# Designing a nanobody against an Lrp/AsnC family regulator

The target is an Lrp/AsnC family transcriptional regulator from an unclassified Microbacterium.

Target sequence: MRAPRADAAAARVIRDIRVRLDSAALGYPLQGIIKVRMRNHTPQNVRDLYDALAAIPHALQVFHVAGVDDFLVHVAVPSAEALRDTVLRHITVHPAVRSTETQLVFELRDGSGLLPVD

Starting nanobody, numbered sequentially along the chain: QVQLVESGGGLVQPGGSLRLSCAASGFTSSIDIMAWFRQAPGKEREGVSWLGSDGDTTTYVDSVKDRFTISRHNANNTVYLQMNMLKPEDTAIYYCAAAELDEFGNRYDEEDYWGQGTQVTVSS

Predicted starting complex, target first:
């Protein structure tokens, strides 16, 4: 018996399939969101900073946002000391960064998602 | 009571070198970042280079990479900016700046402390 093939419409919607890993079990129990405000908002500075933030080791995702802050950087790290190192070495000293503020994540919960559930 | 004093500015020909110094005094805790900024006539002040308290974390604005080197003498809280291959575009008042960071390495606004500036003029 052959395995069923994915529906063509589902294949176009599905970008890829990945495992979800427990960051705490991998040795990264602490998560933070670093709010980043830029000094100057030239298109080049925005692109350069975005690329730099996305390349930070153990960065889970980077949001380019509207409002007072320009980026939110979501990270998972082993300790508070590692969090400070990450912020200082990769964000605070970056030429385009004016200011940062770090918020510890106490809990992350997935939302309902986009697909219907019965 | 916190003071940052720049020195070493002057007139130099294109291609020349200068070394700026910034002496910091009056701090009751360690400085986490020291930095150099510059302001050319009619332009906004721009950051040039930053140095973290570990002495190894350095950044530079692209226009000065490979020409300028920031360093620190920890024994006397002095920061240097070695400027090589100077161009007329480097003409500006150069300011030393410093910041104390929070426990997470954040700076909640721009640098906390500023010097008075030293003039660098690059012309033939």
């Amino acid at each position: 018996m052959r395995a069923p093939r994915a529906d063509a419409a589902a294949a176009r919607v599905i970008r890829d399939i990945r495992v979800r890993l427990d960051s705490a079990a991998l040795g990264y129990p602490l998560q933070g969101i670093i709010k980043v405000r830029m000094r100057n908002h030239t298109p080049q500075n925005v692109r350069d900073l975005y690329d730099a933030l996305a390349a930070i080791p153990h960065a889970l995702q980077v949001f380019h946002v509207a409002g007072v802050d320009d980026f939110l950087v979501h990270v998972a790290v082993p300790s508070a000391e590692a969090l400070r190192d990450t912020v200082l070495r990769h964000i605070t000293v970056h030429p385009a960064v004016r200011s940062t503020e770090t918020q510890l994540v106490f809990e992350l919960r997935d939302g309902s998602g986009l697909l219907p559930v019965d | 009571q916190v003071q940052l004093v720049e020195s070493g500015g002057g007139l130099v020909q294109p291609g020349g070198s200068l070394r700026l110094s910034c002496a910091a005094s009056g701090f009751t805790s360690s400085i986490d970042i020291m930095a150099w900024f510059r302001q050319a006539p009619g332009k906004e002040r721009e950051g040039v280079s930053w140095l973290g308290s570990d002495g190894d974390t350095t950044t530079y604005v692209d226009s000065v990479k490979d020409r300028f080197t920031i360093s620190r003498h920890n024994a006397n809280n002095t920061v240097y900016l070695q400027m090589n291959m100077l161009k007329p575009e480097d003409t500006a008042i150069y300011y030393c700046a410093a910041a104390e960071l929070d426990e997470f390495g954040n700076r909640y606004d721009e640098e906390d402390y500023w010097g008075q500036g030293t003039q660098v003029t690059v012309s033939s």

Every structure and outcome here is a computed prediction, and none is a measurement.

## CDR3 and the region around target Arg98 and Arg39

What happens when N106V and E110W are made together in the binder's CDR3?

Computed binding goes down sharply, and the start remains the working design. Binder Asn106 hydrogen-bonds to target Thr100 and Thr102 and rests against Glu101, while binder Glu110 lies against target Arg98. Valine and tryptophan remove both polar amide and acid groups, but with no reliable pose for the variant, their effects cannot be separated.

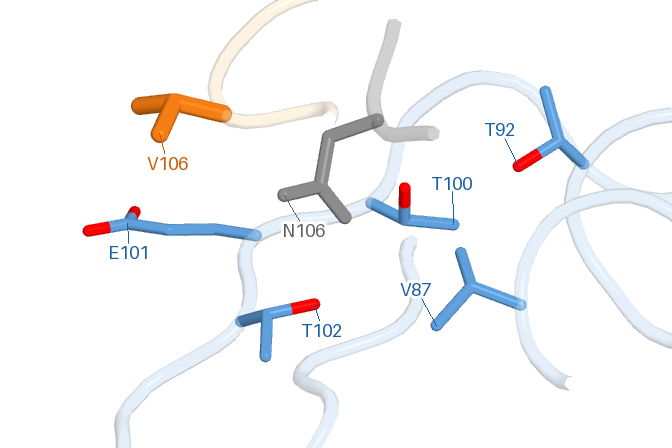
N106V overlaid on the earlier pose near Thr100, Glu101 and Thr102, with the old side chain gray, the new one orange and target residues blue. In every panel, a dashed line is a polar contact in that particular model; the text follows the consensus of the predictions, so the two can differ.

How does E110L fare on its own?

It brings a large fall in computed binding and is discarded. Leucine offers only hydrocarbon where glutamate placed a negative charge beside target Arg98. The complex cannot be placed with confidence, so lost charge complementarity is an inference.

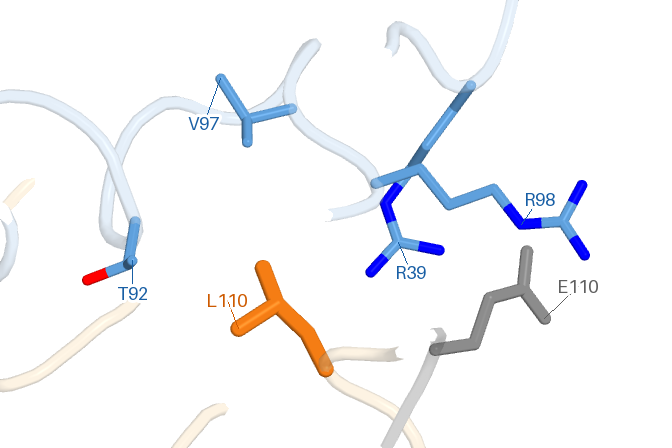
E110L with target Arg39, Thr92, Val97 and Arg98.

And E110R, at the same position?

Again computed binding goes far down, with no dependable pose. Arginine is long and polar, but it would face target Arg98 with a like charge. Together with the leucine result, this suggests that the acid itself matters.

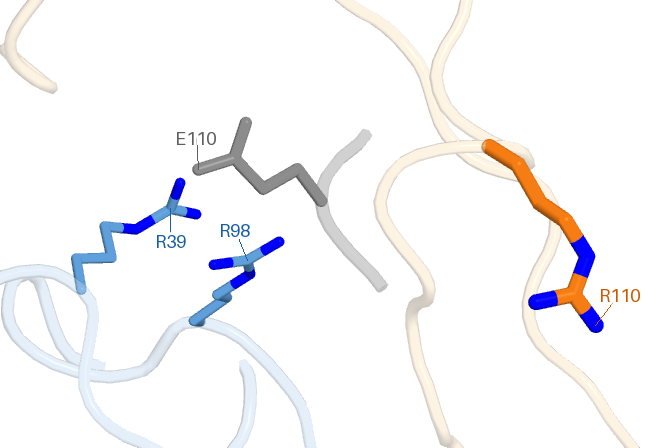
E110R overlaid on the earlier pose beside target Arg39 and Arg98.

What comes of pairing W50F in CDR2 with E111K in CDR3?

Computed binding holds about level, and neither mutation is kept. Phe50 preserves the tryptophan's contact with target Pro95 and adds Val93, while Lys111 gives up the glutamate's salt bridge to target Arg39. Elsewhere, binder Glu44 gains a hydrogen bond to target Asn40, and binder Gly105 loses one to Thr92. These and other shifts may cancel.

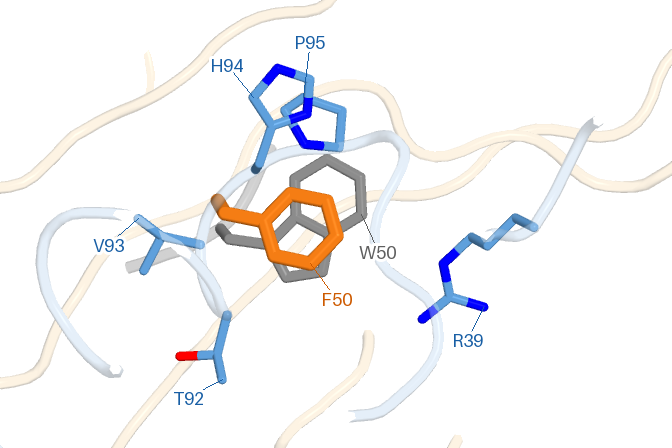
W50F with target Thr92, Val93, His94 and Pro95.

What does E111I do alone?

Computed binding drops steeply, leaving the working design unchanged. Isoleucine cannot pair with target Arg39, and no convincing pose emerges. Yet the lysine design also lacked that salt bridge, so its loss is an incomplete explanation. A branched hydrophobic side chain may suit this spot poorly, or W50F may have compensated earlier.

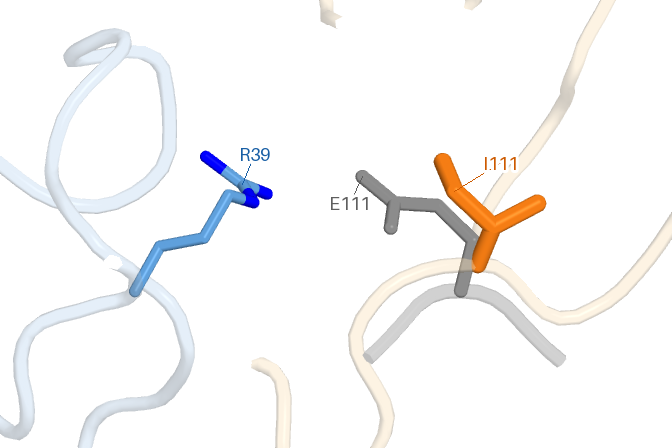
E111I beside target Arg39.

## The target's helical surface and neighboring strand

Where do D32R in CDR1 and T57I in CDR2 take the design?

Computed binding goes up, and this becomes the working design. Binder Thr57 hydrogen-bonded to target Arg89 and touched Val93. Ile57 gives up the bond but lies against Leu88, Arg89 and Val93, a plausible fit for a largely nonpolar helical patch. Arg32 makes no lasting contact, losing the aspartate's salt bridge to target Arg84, and binder Asp56 replaces Asp54 as Arg89's partner. Neither mutation can claim the gain alone.

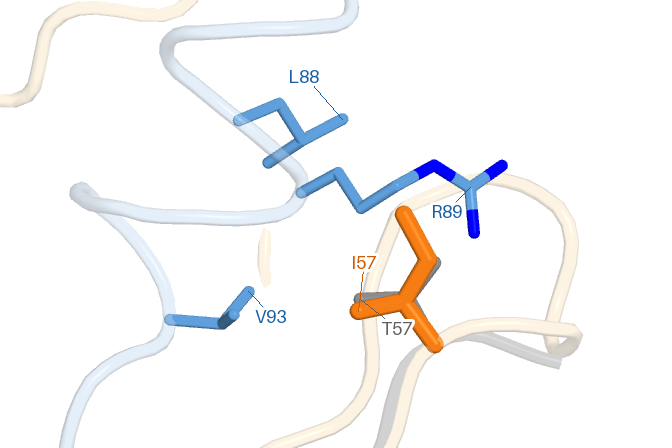
T57I with target Leu88, Arg89 and Val93.

What is the effect of N106H in CDR3?

Computed binding falls a long way, so Asn106 stays. Its small amide hydrogen-bonds to target Thr100 and Thr102, including the latter's backbone. Histidine can also form hydrogen bonds, but its larger ring probably cannot match that geometry. The variant's pose is too uncertain to confirm this.

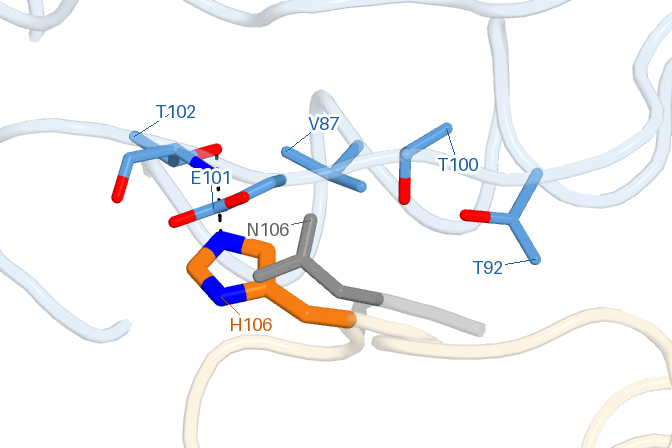
N106H with target Thr100, Glu101 and Thr102.

How do the CDR3 mutations F104W and Y108D perform together?

They send computed binding far down and are set aside. Binder Phe104 nestles against target Leu83, Thr102 and Leu104, where tryptophan may be too bulky. Binder Tyr108 rests on target Glu101, which could repel an aspartate. Without a trustworthy pose, either explanation remains possible.

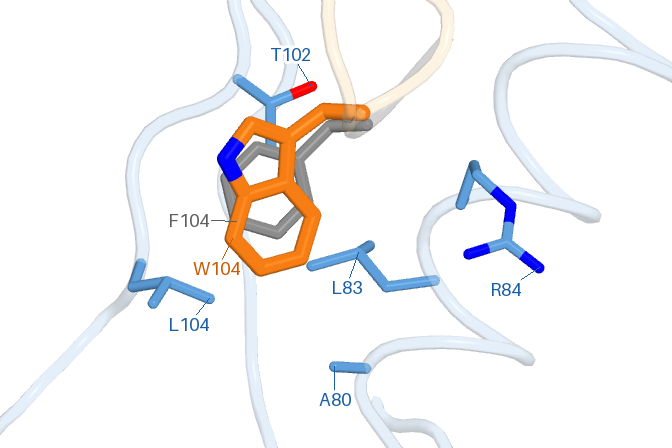
F104W with target Leu83, Arg84, Thr102 and Leu104.

What about N106V as a single mutation?

The drop in computed binding is large, and the working design stands. Valine is close to asparagine in size, but its side chain cannot hydrogen-bond to target Thr100 or Thr102. Although the pose is unresolved, this and the histidine result suggest that the site needs both polarity and a compact shape.

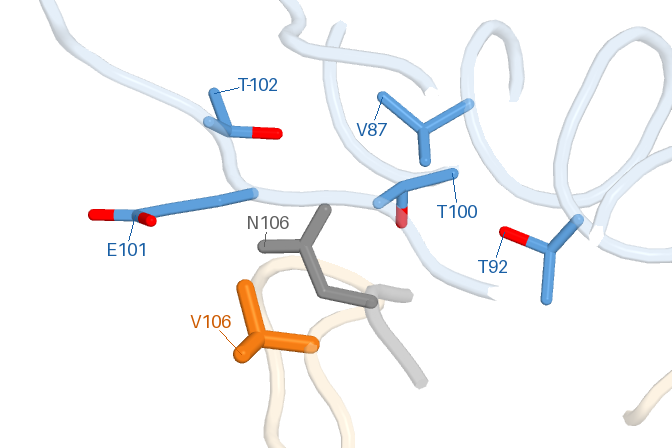
N106V overlaid on the earlier pose near target Thr100, Glu101 and Thr102.

What does G52A change in CDR2?

Computed binding goes up, and Ala52 joins the working design. Glycine only grazed target Val93, whereas the added methyl group reaches Leu88, probably filling a small hydrophobic gap. Binder framework residues Phe37 and Val61 also pick up contacts with target Arg39 and Pro95, respectively. The gain comes despite losing the salt bridge from binder Asp56 to target Arg89.

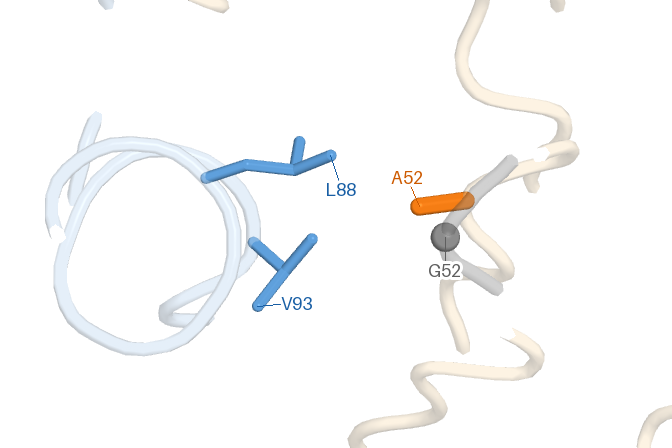
G52A with target Leu88 and Val93.

## CDR3 and binder position 59

How does the binder respond to E103D and G105Y in CDR3?

Computed binding goes down heavily, and both are rejected. The original residues use their backbones to hydrogen-bond to the target, Glu103 to Arg84 and Gly105 to Thr92. A tyrosine in place of glycine could crowd or reshape the loop, though no firm pose is available and the shortened acid may contribute.

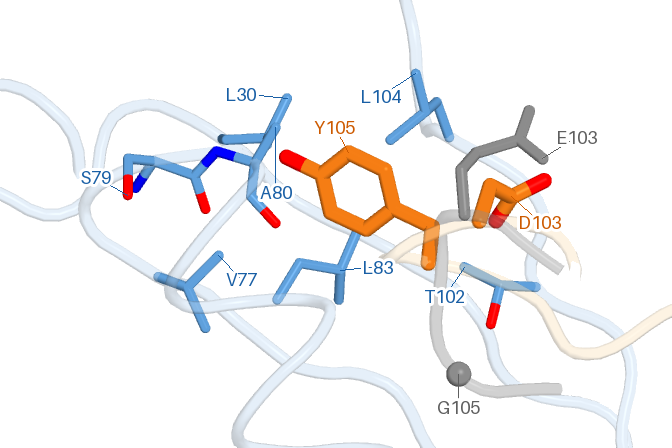
G105Y and E103D overlaid on the earlier pose near target Ala80, Leu83, Thr102 and Leu104.

What follows from T59W in CDR2 with F104S in CDR3?

A steep decline in computed binding leaves the working design as it is. Binder Thr59 touches target Val93 and hydrogen-bonds to its backbone, an arrangement that bulky tryptophan is unlikely to preserve. Serine at 104 removes the ring that covered target Leu83, Thr102 and Leu104. The pose is uncertain, and either change could be responsible.

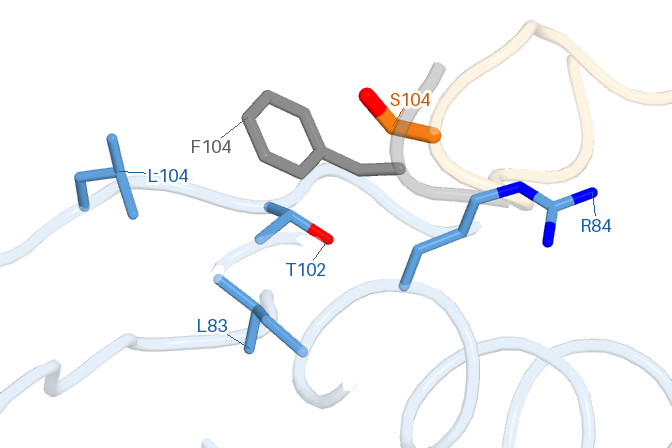
F104S with target Leu83, Arg84, Thr102 and Leu104.

How does E110Y in CDR3 turn out?

Computed binding is much lower, so Glu110 is retained. Tyrosine makes no consistent target contact where glutamate met Arg98, and binder Arg107 loses its hydrogen bond and packing with target Thr92. As with leucine and arginine, the missing acid is a likely cause, here perhaps unsettling the nearby loop too.

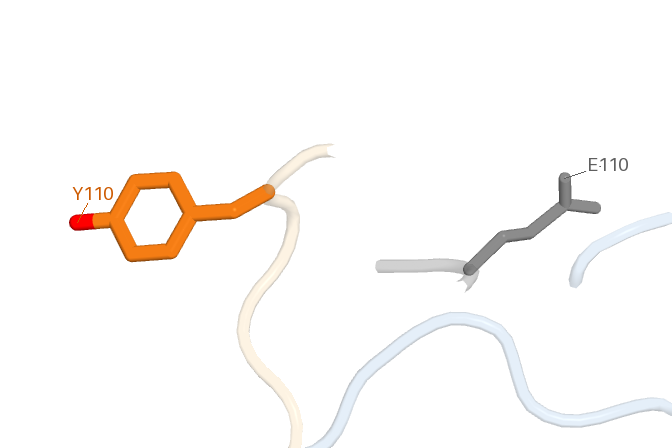
E110Y, with the old binder overlaid on the new pose and no target residue near enough to draw.

What happens with T59I in CDR2 and D102E in CDR3?

Computed binding goes down markedly, and neither carries forward. Isoleucine keeps threonine's branching but lacks a hydroxyl to bond with the backbone of target Val93. Binder Asp102 only brushed target Arg84, so its contacts say little about the longer glutamate. The lost hydroxyl is a reasonable suspect, but it is not isolated and the pose is unreliable.

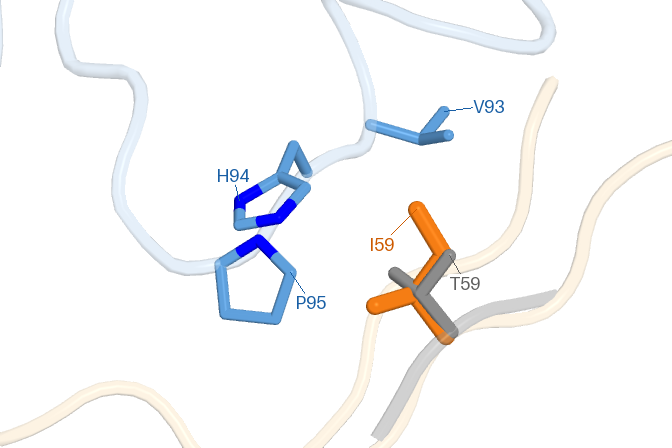
T59I overlaid on the earlier pose beside target Val93, His94 and Pro95.

## CDR2 and binder positions 107 and 108

What is the result of R107V in CDR3?

Computed binding goes down, and Arg107 stays. Despite lying near the like charge of target Arg39, the arginine hydrogen-bonds to the backbones of target Thr92, Val97 and Arg98. Valine still touches Thr92 and keeps the backbone pairing with target Thr100, but loses those side-chain bonds. They appear to outweigh any relief from repulsion.

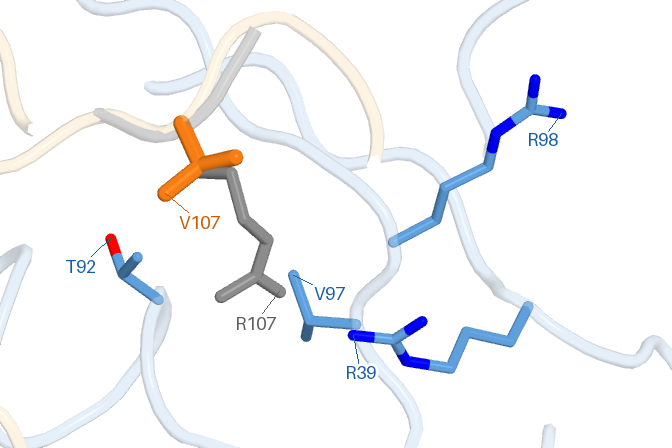
R107V with target Arg39, Thr92, Val97 and Arg98.

What if A52G and I57T restore the starting residues at those CDR2 positions?

Computed binding goes down, so Ala52 and Ile57 remain. Both positions lose contact with target Leu88, although Thr57 still touches Arg89 and Val93. Binder Asp54 regains its salt bridge to target Arg89, apparently without making up the difference. This supports covering Leu88, but does not separate the two positions.

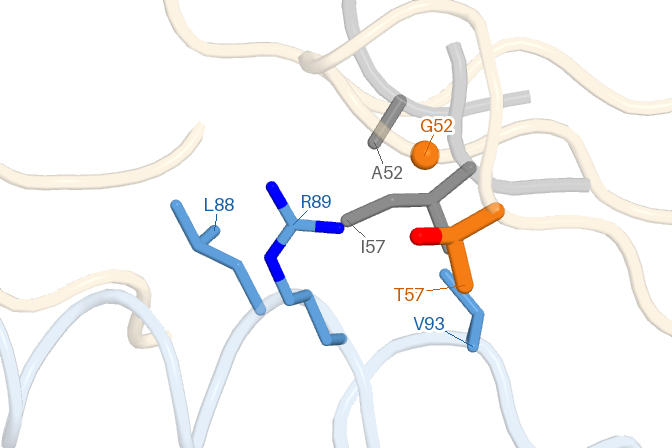
I57T and A52G with target Leu88, Arg89 and Val93.

How do T59S in CDR2 and R107K in CDR3 compare with the working design?

Computed binding is essentially unchanged, and the pair is not adopted. Ser59 keeps the contact and hydrogen bond with target Val93, consistent with a role for the hydroxyl. Lys107 keeps backbone bonding to target Thr100 but loses arginine's bonds to Thr92, Val97 and Arg98. Those bonds alone therefore may not explain valine's result, and length or positive charge could also count.

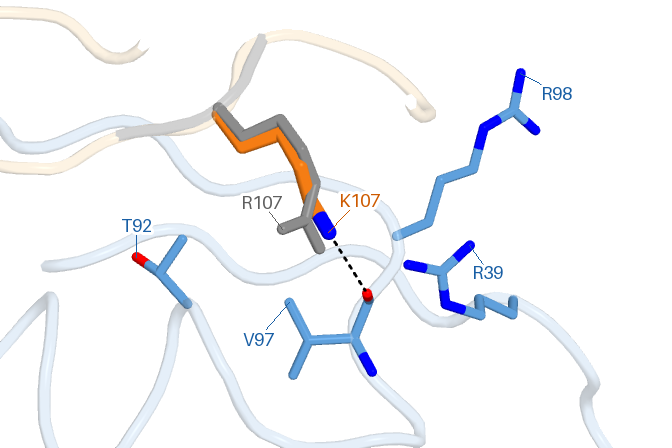
R107K with target Arg39, Thr92, Val97 and Arg98.

What do D54P in CDR2 and Y108R in CDR3 do together?

Computed binding goes up, and both enter the working design. Binder Asp54, by now salt-bridged to target Arg84, becomes a proline that skims Arg84 and Leu88. Arg108 lightly touches target Ser99 and Thr100, where tyrosine rested on Glu101. These slim contacts do not explain the gain. Binder Leu101 and Asn106 gain packing against target Thr92 and Thr102, respectively, so the loops may sit better, but neither mutation is isolated.

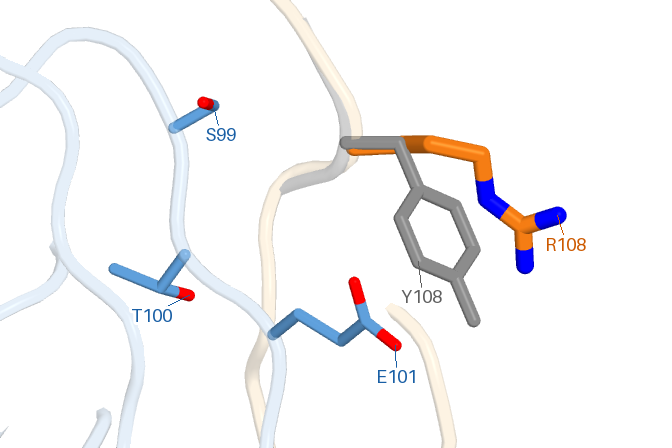
Y108R with target Ser99, Thr100 and Glu101.

## What the target wants from a binder

That last design is the best overall, carrying D32R, G52A, D54P, T57I and Y108R. Its computed binding is far above the start's, and its interface is predicted with moderate confidence.

Final sequence: QVQLVESGGGLVQPGGSLRLSCAASGFTSSIRIMAWFRQAPGKEREGVSWLASPGDITTYVDSVKDRFTISRHNANNTVYLQMNMLKPEDTAIYYCAAAELDEFGNRRDEEDYWGQGTQVTVSS

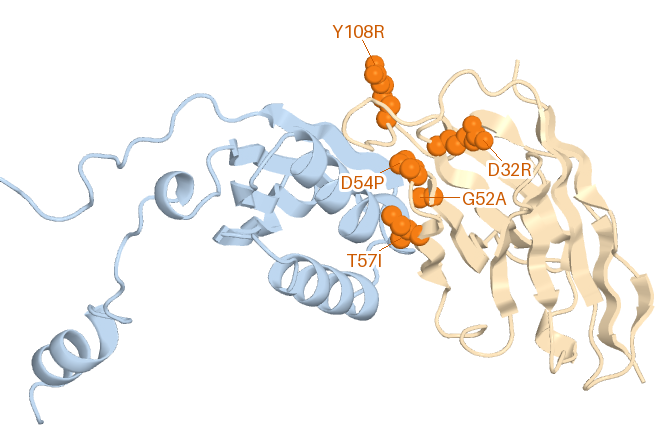
The final complex, with the target pale blue, the binder pale orange and side chains that differ from the start as orange spheres.

On the target's helical surface, the predictions favor nonpolar packing around Leu88 and Val93, supplied by binder Ala52 and Ile57, even at the expense of salt bridges to Arg84 and Arg89. A small hydroxyl side chain at binder position 59 suits the Val93 backbone, with an aromatic ring at 50 against target Pro95.

Along the target strand, they favor a compact amide at binder 106 for Thr100 and Thr102, a long basic residue at 107, and glutamate at 110, which joins Asp109 in salt-bridging to target Arg98 in the final model. Binder Phe104 and Gly105 are worth keeping, though both were changed only in paired mutations.

The predictions argue against valine or histidine at binder 106, valine at 107, removing the acid at 110, and isoleucine at 111, where glutamate pairs with target Arg39. Added hydrophobic bulk helps where it meets the Leu88 patch, while the polar positions of CDR3 are predicted to tolerate it poorly.